Substitutions in a nanobody modeled against LtfC/p132/Gp6

The target is the LtfC/p132/Gp6 beta-sandwich domain-containing protein.

Target sequence: MIGNVAIVDRINLIQGQDLAHRWDVPAGDGLPAGTTVTLYMYSHNFSETLGIWPSIDVDTSGASFFIEAEDLEPIPAGARFRVYLIYPDSPKPRLVWILGTVSRQG

Starting nanobody, numbered sequentially along the chain: QVQLVESGGGLVQAGGSLRLSCAVSGRTDDIFFMGWFRQAPGKEREFVAGIVADIDDTYVADSAKGRFTISRDNAKNSVYLQMDSLKPEDTALYYCAAISKSGSGPFKLEKRYAYWGQGTQVTVSS

A model of the two together, with the target as the first chain:
């Protein structure tokens, strides 16, 4: 297999509930210092970007996100998401770390 | 603290071009997303174009797609809005704005923007 293989996951949203989540890297060398981690949410067909969030915390073991419920209100079930990494050293490769879909329980 | 200063507005005939500039100063490392908004007389302020601070992912509103281009020059700490094929409907006060890393979210919602410039007037005559 050639190329990066992203982790497939699902984000479940509940009306009025904040999203607080951490993704951990698998065992290995971990994330280098200076890595940025960004969450993108898209319409189901990727025609529109619905929101963009930086991680609130990145360390060698992973990255954490906190998103207020108000910001999630316009995100429908069936939305797509991707979590991108940008590594700190030149040429600063950008990789899809996690991808998946959004579900809703209200 | 981040300061944003727009320039480049003016009067132009329909079909003409203008380039708006947004000079950025202060804590530029706090910026996650830069956007341009506009407000025509009697209308609500609307998103025009935006760019992610750490990469060159760009977004342009449907009304401006194909005519407006947003770009960034990190050496000059500036963001540009190139406006081509201008129409009288583009007449508005144009604002540069920025989303802080602590306040990021849906980038079309003006309430997510922590920093705003004073605005620069663009007038397109028929």
């Amino acid at each position: 297999m050639i190329g990066n293989v992203a982790i497939v996951d699902r984000i479940n949203l509940i009306q009025g509930q904040d999203l607080a989540h951490r993704w951990d890297v698998p065992a290995g060398d971990g994330l280098p210092a200076g890595t940025t981690v960004t969450l993108y949410m898209y319409s189901h067909n990727f025609s529109e970007t619905l929101g963009i969030w930086p991680s609130i915390d990145v360390d060698t073991s992973g990255a954490s996100f906190f998103i207020e419920a108000e910001d999630l209100e316009p995100i429908p079930a069936g939305a797509r998401f991707r979590v991108y990494l940008i590594y700190p050293d030149s040429p600063k490769p950008r990789l899809v770390w996690i991808l998946g879909t959004v579900s809703r329980q209200g | 603290q981040v300061q944003l200063v727009e320039s480049g507005g003016g009067l132009v005939q329909a079909g003409g071009s203008l380039r708006l500039s947004c000079a950025v100063s202060g804590r530029t490392d706090d910026i996650f997303f830069m956007g341009w908004f506009r407000q025509a007389p009697g209308k609500e302020r609307e998103f025009v174009a935006g760019i992610v601070a750490d990469i060159d992912d760009t977004y342009v509103a449907d009304s401006a797609k194909g005519r407006f281009t947003i770009s960034r020059d990190n050496a000059k700490n500036s963001v540009y809005l190139q406006m081509d094929s201008l129409k009288p409907e583009d007449t508005a006060l144009y604002y540069c704005a920025a989303i802080s890393k602590s306040g990021s979210g849906p980038f079309k919602l003006e309430k997510r923007y922590a920093y705003w410039g004073q605005g620069t007037q663009v007038t397109v005559s028929s």

All structures here are computed, and every effect on binding is a prediction drawn from them, not a measurement.

1. The substitution p.Arg112Lys, in CDR3 of the nanobody, is predicted to boost binding. Arg112 forms salt bridges with the target's helical residues Glu70 and Asp71 and also rests against Asp71. Lysine keeps only the salt bridge to Asp71. Fewer contacts do not readily explain a gain, although a compact amine may suit this acidic patch as well as a broad guanidinium group does. This variant becomes the current lead.

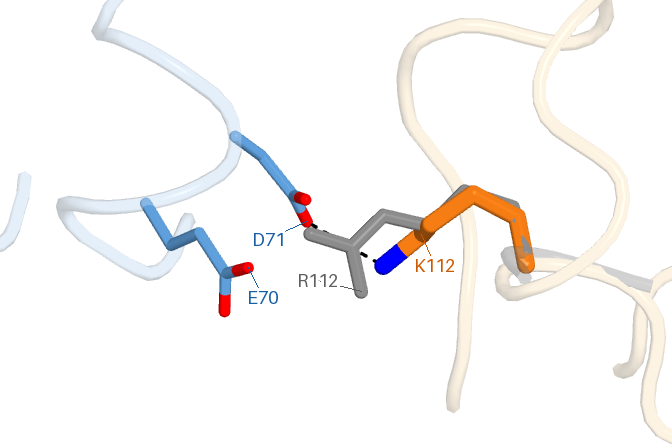
Close-up of p.Arg112Lys, with the old side chain in gray, the new one in orange and the target's Glu70 and Asp71 in blue. Only one of the repeated predictions is pictured each time, with dashes for its possible hydrogen bonds; a bond that most other predictions lack is treated as absent in the text.

2. In CDR1, p.Phe33Ile ranks better than the current lead. The phenylalanine only grazes the target's Ile52, whereas isoleucine settles against it, and the nanobody's Ile55 picks up a contact with the target's Thr38. The smaller, branched side chain probably fits this hydrophobic strand residue more closely than a flat ring can. Ile33 is carried forward with Lys112.

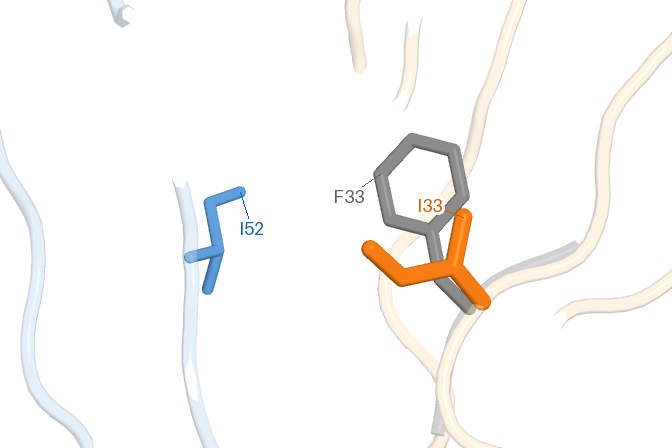
Close-up of p.Phe33Ile with the target's Ile52.

3. With p.Ile55Asp in CDR2, predicted binding is essentially unchanged. Ile55 lies against Thr38 and Ile86 of the target. Aspartate gives up Thr38 but stays against Ile86, hydrogen-bonds to Tyr40 and meets Arg94 in a salt bridge. The new polar interactions may simply offset the lost hydrophobic contact and the cost of stripping water from a carboxylate. The current lead keeps Ile55.

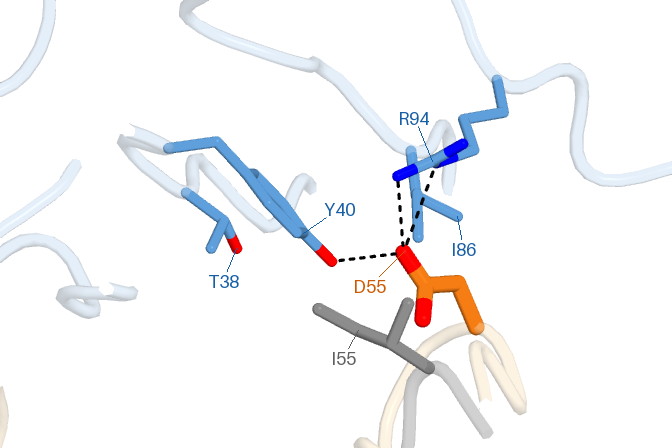
Close-up of p.Ile55Asp with the target's Thr38, Tyr40, Ile86 and Arg94.

4. The CDR3 substitution p.Lys101Val is expected to reduce affinity. Lysine and valine alike only brush the target's Pro54, so the local contacts do not explain the result. Elsewhere, the nanobody's Ile55 loses the target's Thr38, which could mean that a beta-branched residue at 101 shifts how the loops sit. Lys101 stays.

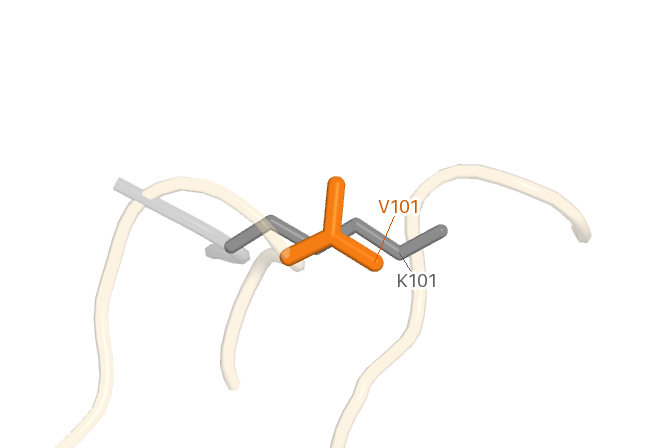
Close-up of p.Lys101Val, with no target residue near enough to be drawn.

5. Adding a hydroxyl in CDR1 with p.Phe32Tyr is predicted to weaken binding sharply. Phe32 nestles among the target's Thr38, Ile52, Trp53 and Pro54. Tyrosine holds on to Ile52 and Pro54 but loses Thr38 and Trp53, and the nanobody's Ile55 also comes away from Thr38. The likely reading is a snug, largely nonpolar site where the hydroxyl finds neither room nor a partner. Phe32 is retained.

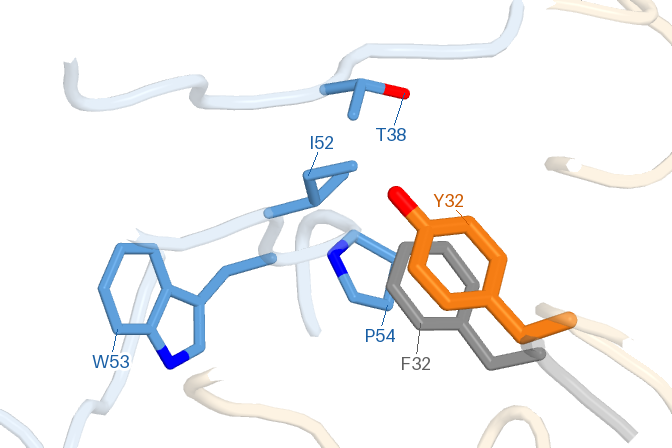
Close-up of p.Phe32Tyr with the target's Thr38, Ile52, Trp53 and Pro54.

6. The variant carrying p.Gly105Tyr in CDR3 ranks far worse. Gly105 makes a backbone-to-backbone hydrogen bond with the target's Ile52. Tyrosine loses that bond, instead lying along the target's Leu50, Gly51 and Trp53 and hydrogen-bonding to the Leu50 backbone. The nanobody's Ser104 gains a hydrogen bond to Asp71 but leaves Pro54, while its Ile33 parts from Ile52 and its Pro106 from Asp71. The ring appears to displace the loop at a cost its new contacts cannot repay, and the substitution is dropped.

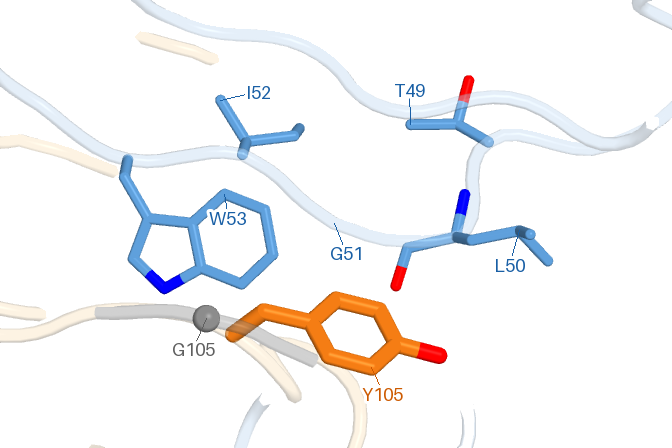
Close-up of p.Gly105Tyr with the target's Thr49, Leu50, Gly51, Ile52 and Trp53.

7. Back in CDR1, p.Phe32His is predicted to diminish binding greatly. Histidine keeps the target's Pro54 but loses the contacts that phenylalanine makes with Thr38, Ile52 and Trp53. Since both a larger and a smaller polar ring fare badly, aromaticity alone seems insufficient, and the site probably needs the shape and hydrophobicity of a plain phenyl group. The current lead stands.

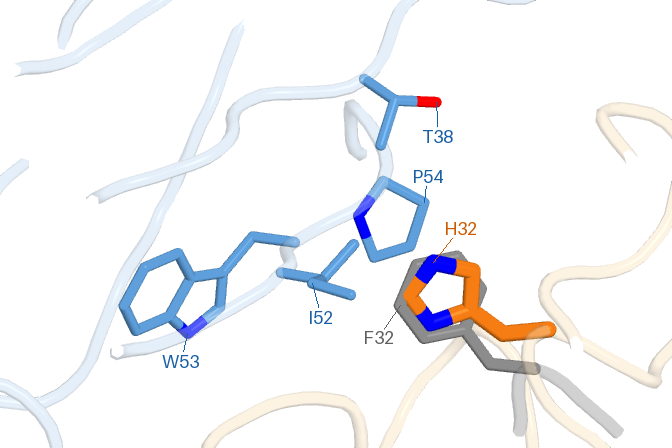
Close-up of p.Phe32His with the target's Thr38, Ile52, Trp53 and Pro54.

8. A large drop in affinity is expected from p.Gly105Leu in CDR3. Leucine sits against the target's Gly51 and Ile52, but the backbone hydrogen bond that glycine makes with Ile52 is gone. The nanobody's Ile33 also loses Ile52, and its Phe107 loses Thr49. As with tyrosine, a bulky side chain presumably keeps the main chain from approaching the target strand closely enough to pair with it. Gly105 remains.

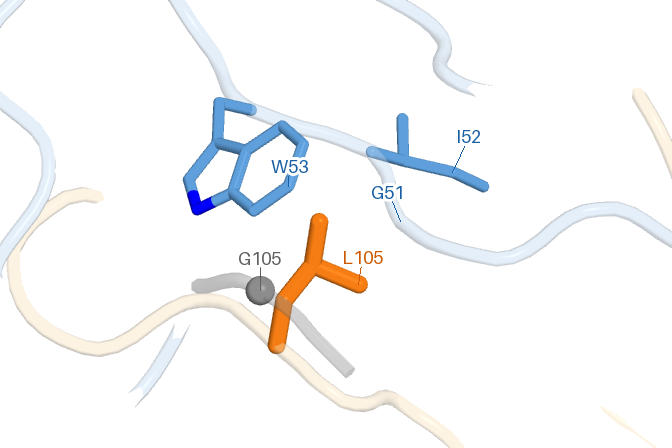
Close-up of p.Gly105Leu with the target's Gly51, Ile52 and Trp53.

9. One residue earlier in CDR3, p.Ser104Phe ranks much worse than the current lead. Ser104 lies against the target's Trp53 and Pro54. With phenylalanine there, the modeling does not settle on a reliable binding arrangement, so its contacts cannot be interpreted. Crowding is a plausible cause, given how near the small serine already comes to the target. The variant is set aside.

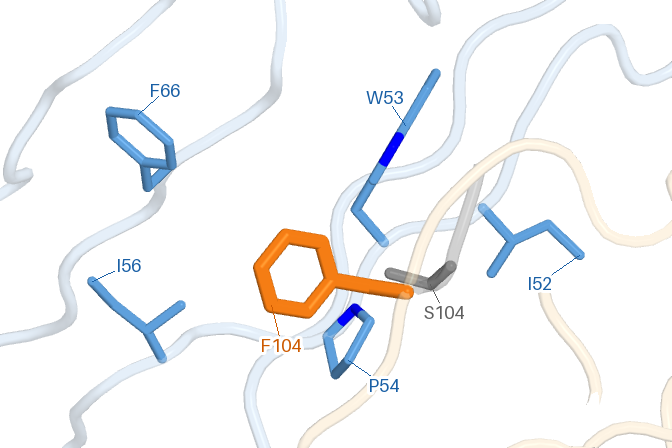
Close-up of p.Ser104Phe with the target's Ile52, Trp53, Pro54, Ile56 and Phe66.

10. At the same position, p.Ser104Gly is predicted to strengthen binding. Serine's firmer contacts with Trp53 and Pro54 give way to light ones with the target's Ile52, Trp53, Pro54 and Asp71, and the nanobody's Lys112 now rests against Asp71. Taken with the phenylalanine result, this suggests that space is tight, and that removing the side chain lets the loop seat itself more comfortably. Gly104 joins Ile33 and Lys112 in the current lead.

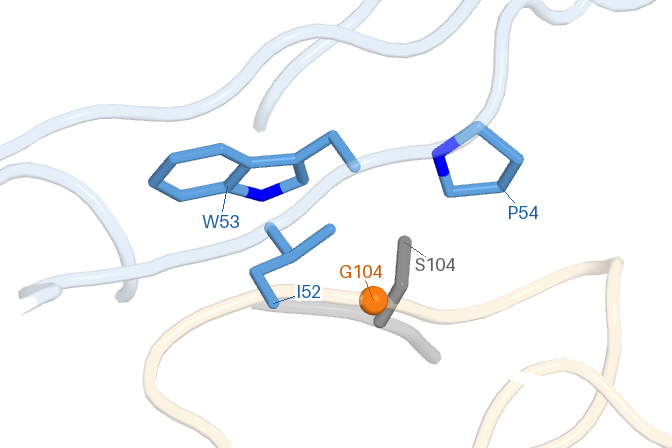
Close-up of p.Ser104Gly with the target's Ile52, Trp53 and Pro54.

11. In CDR2, p.Asp56Gly leaves the ranking about where it is. Neither aspartate nor glycine makes a persistent contact with the target, so removing the charge probably costs little. The nanobody's Lys112 no longer rests against the target's Asp71, with no evident penalty. Asp56 is kept.

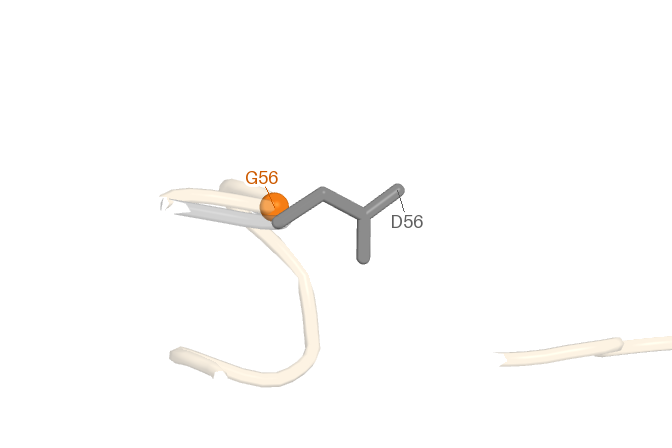
Close-up of p.Asp56Gly, with no target residue near enough to be drawn.

12. Placing a charge in CDR3 with p.Phe107Arg is expected to reduce affinity substantially. Phe107 covers the target's Thr49 and Ile52. Arginine stays against Thr49 and hydrogen-bonds to its backbone, but abandons Ile52. The nanobody's Ile55 moves from Thr38 to Tyr40, and its Lys112 loses its close fit against Asp71. A hydrogen bond is apparently a poor exchange for nonpolar cover over Ile52, and Phe107 stays.

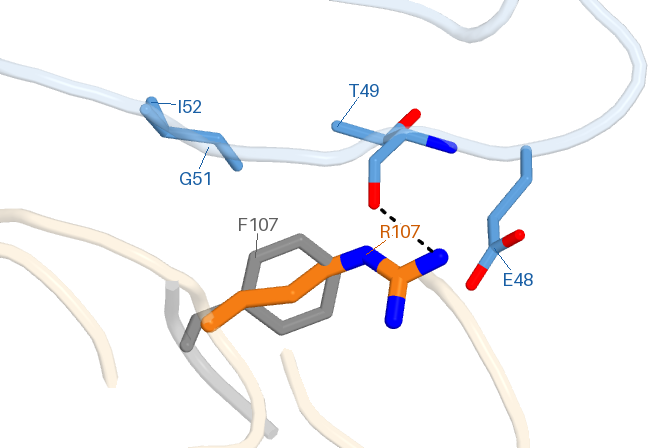
Close-up of p.Phe107Arg with the target's Glu48, Thr49, Gly51 and Ile52.

13. No appreciable change in binding is predicted for p.Asp54Asn in CDR2. Asp54 has no lasting contact with the target, and asparagine only skims the target's Ile86. Exchanging a carboxylate for an amide of similar size seems to matter little at the margin of the interface. The current lead is unchanged.

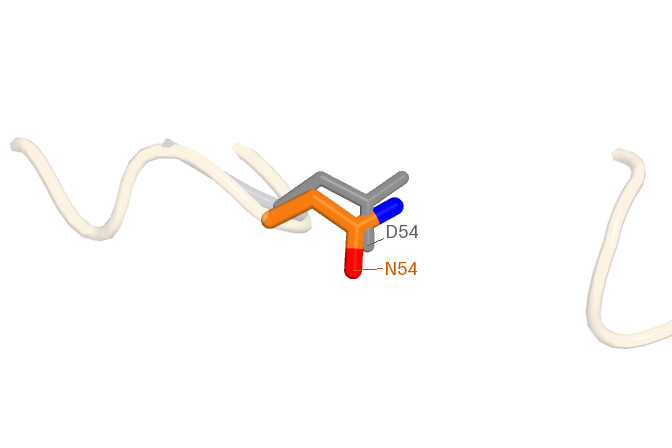
Close-up of p.Asp54Asn, with no target residue near enough to be drawn.

14. The CDR1 variant p.Ile33Arg ranks far below the current lead. Ile33 sits against the target's Ile52, whereas the arginine variant yields no dependable model of the complex from which to read contacts. Isoleucine outranks both phenylalanine and arginine here, which suggests a preference for a compact hydrophobic side chain over a large or charged one. Ile33 is retained.

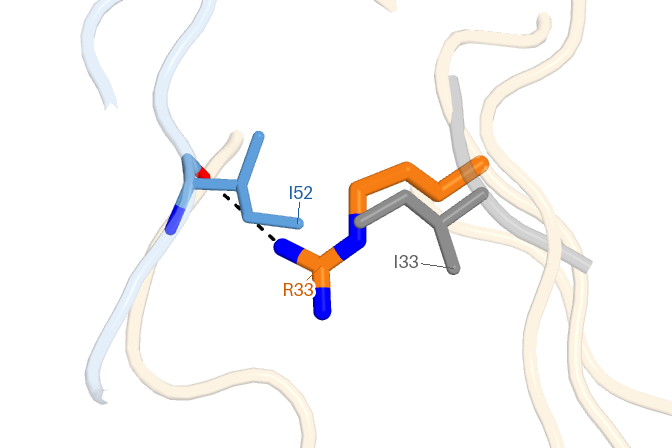
Close-up of p.Ile33Arg with the target's Ile52.

15. In CDR3, p.Pro106Lys is predicted to have little effect on binding. Pro106 leans on the target's Asp71, while lysine makes only glancing contact with Leu50 and Gly51 and forms no salt bridge. The nanobody's Tyr59 gains a hydrogen bond to the target's Thr49, and its Lys112 stops resting against Asp71. These changes may cancel, and the proline ring seems dispensable, but without a gain Pro106 stays.

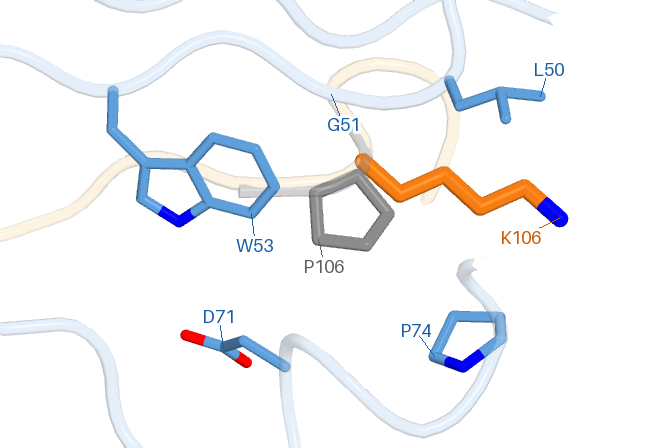
Close-up of p.Pro106Lys with the target's Leu50, Gly51, Trp53, Asp71 and Pro74.

16. Removing a hydroxyl in CDR2 with p.Tyr59Phe gives a variant that ranks about level with the current lead. Both rings lie against the target's Thr49 and Ile52, so the ring itself probably does the work. Once more the nanobody's Lys112 loses its close fit against Asp71 at no apparent cost, which argues that this contact alone does not account for the gain from Gly104. Tyr59 is kept.

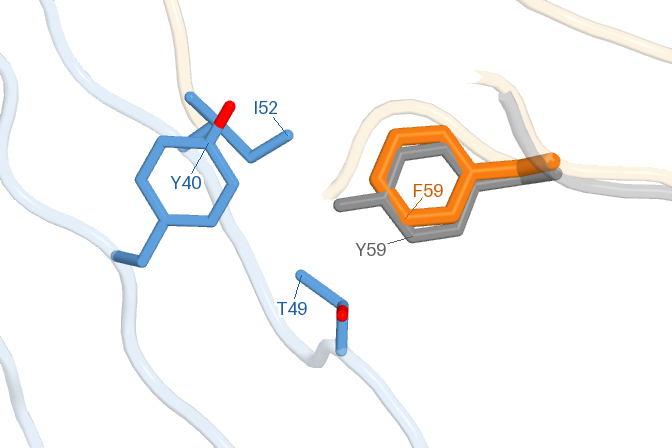
Close-up of p.Tyr59Phe with the target's Tyr40, Thr49 and Ile52.

The best design overall is variant 10, which combines p.Phe33Ile, p.Ser104Gly and p.Arg112Lys. It ranks far better than the starting nanobody, and its interface is predicted with confidence.

Final sequence: QVQLVESGGGLVQAGGSLRLSCAVSGRTDDIFIMGWFRQAPGKEREFVAGIVADIDDTYVADSAKGRFTISRDNAKNSVYLQMDSLKPEDTALYYCAAISKSGGGPFKLEKKYAYWGQGTQVTVSS

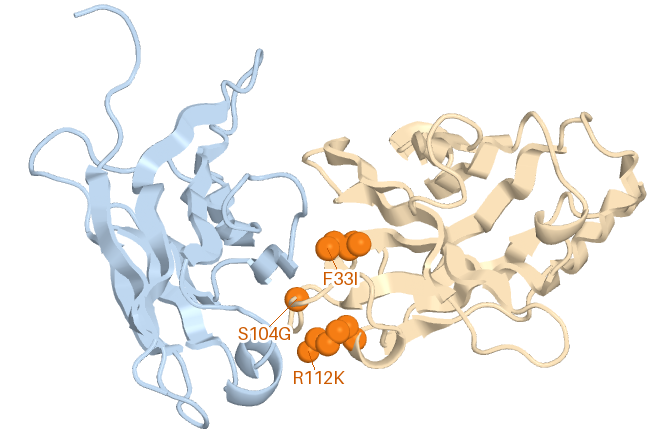
The whole final complex, with the target in pale blue, the nanobody in pale orange and the side chains that differ from the start as orange spheres.

The predictions favor a binder that fits closely around the target strand containing Ile52, Trp53 and Pro54. On the nanobody, that means a plain phenyl ring at 32, a compact hydrophobic residue at 33, and aromatic rings at 59 and 107 to cover the target's Thr49 and Ile52. They also favor glycine at both 104 and 105, with the Gly105 backbone hydrogen-bonded to the target's Ile52.

Charged pairs flank this core. The nanobody's Asp57 engages the target's Tyr40 and Arg94, and its Lys111 pairs with Glu70, although neither position is varied here. At 112, lysine is preferred to arginine opposite the target's Asp71. The nanobody's framework residue Asp62 lies near the target's like-charged Glu48, a possible repulsion that remains untested. Positions 54, 55, 56 and 106 tolerate the substitutions tried, without predicted benefit.

The changes to avoid, by these predictions, are polar rings at 32, arginine at 33 or 107, bulky side chains at 104 or 105 and, for less clear reasons, valine at 101. New hydrogen bonds do not appear to compensate for disturbing the close fit around the target's Ile52.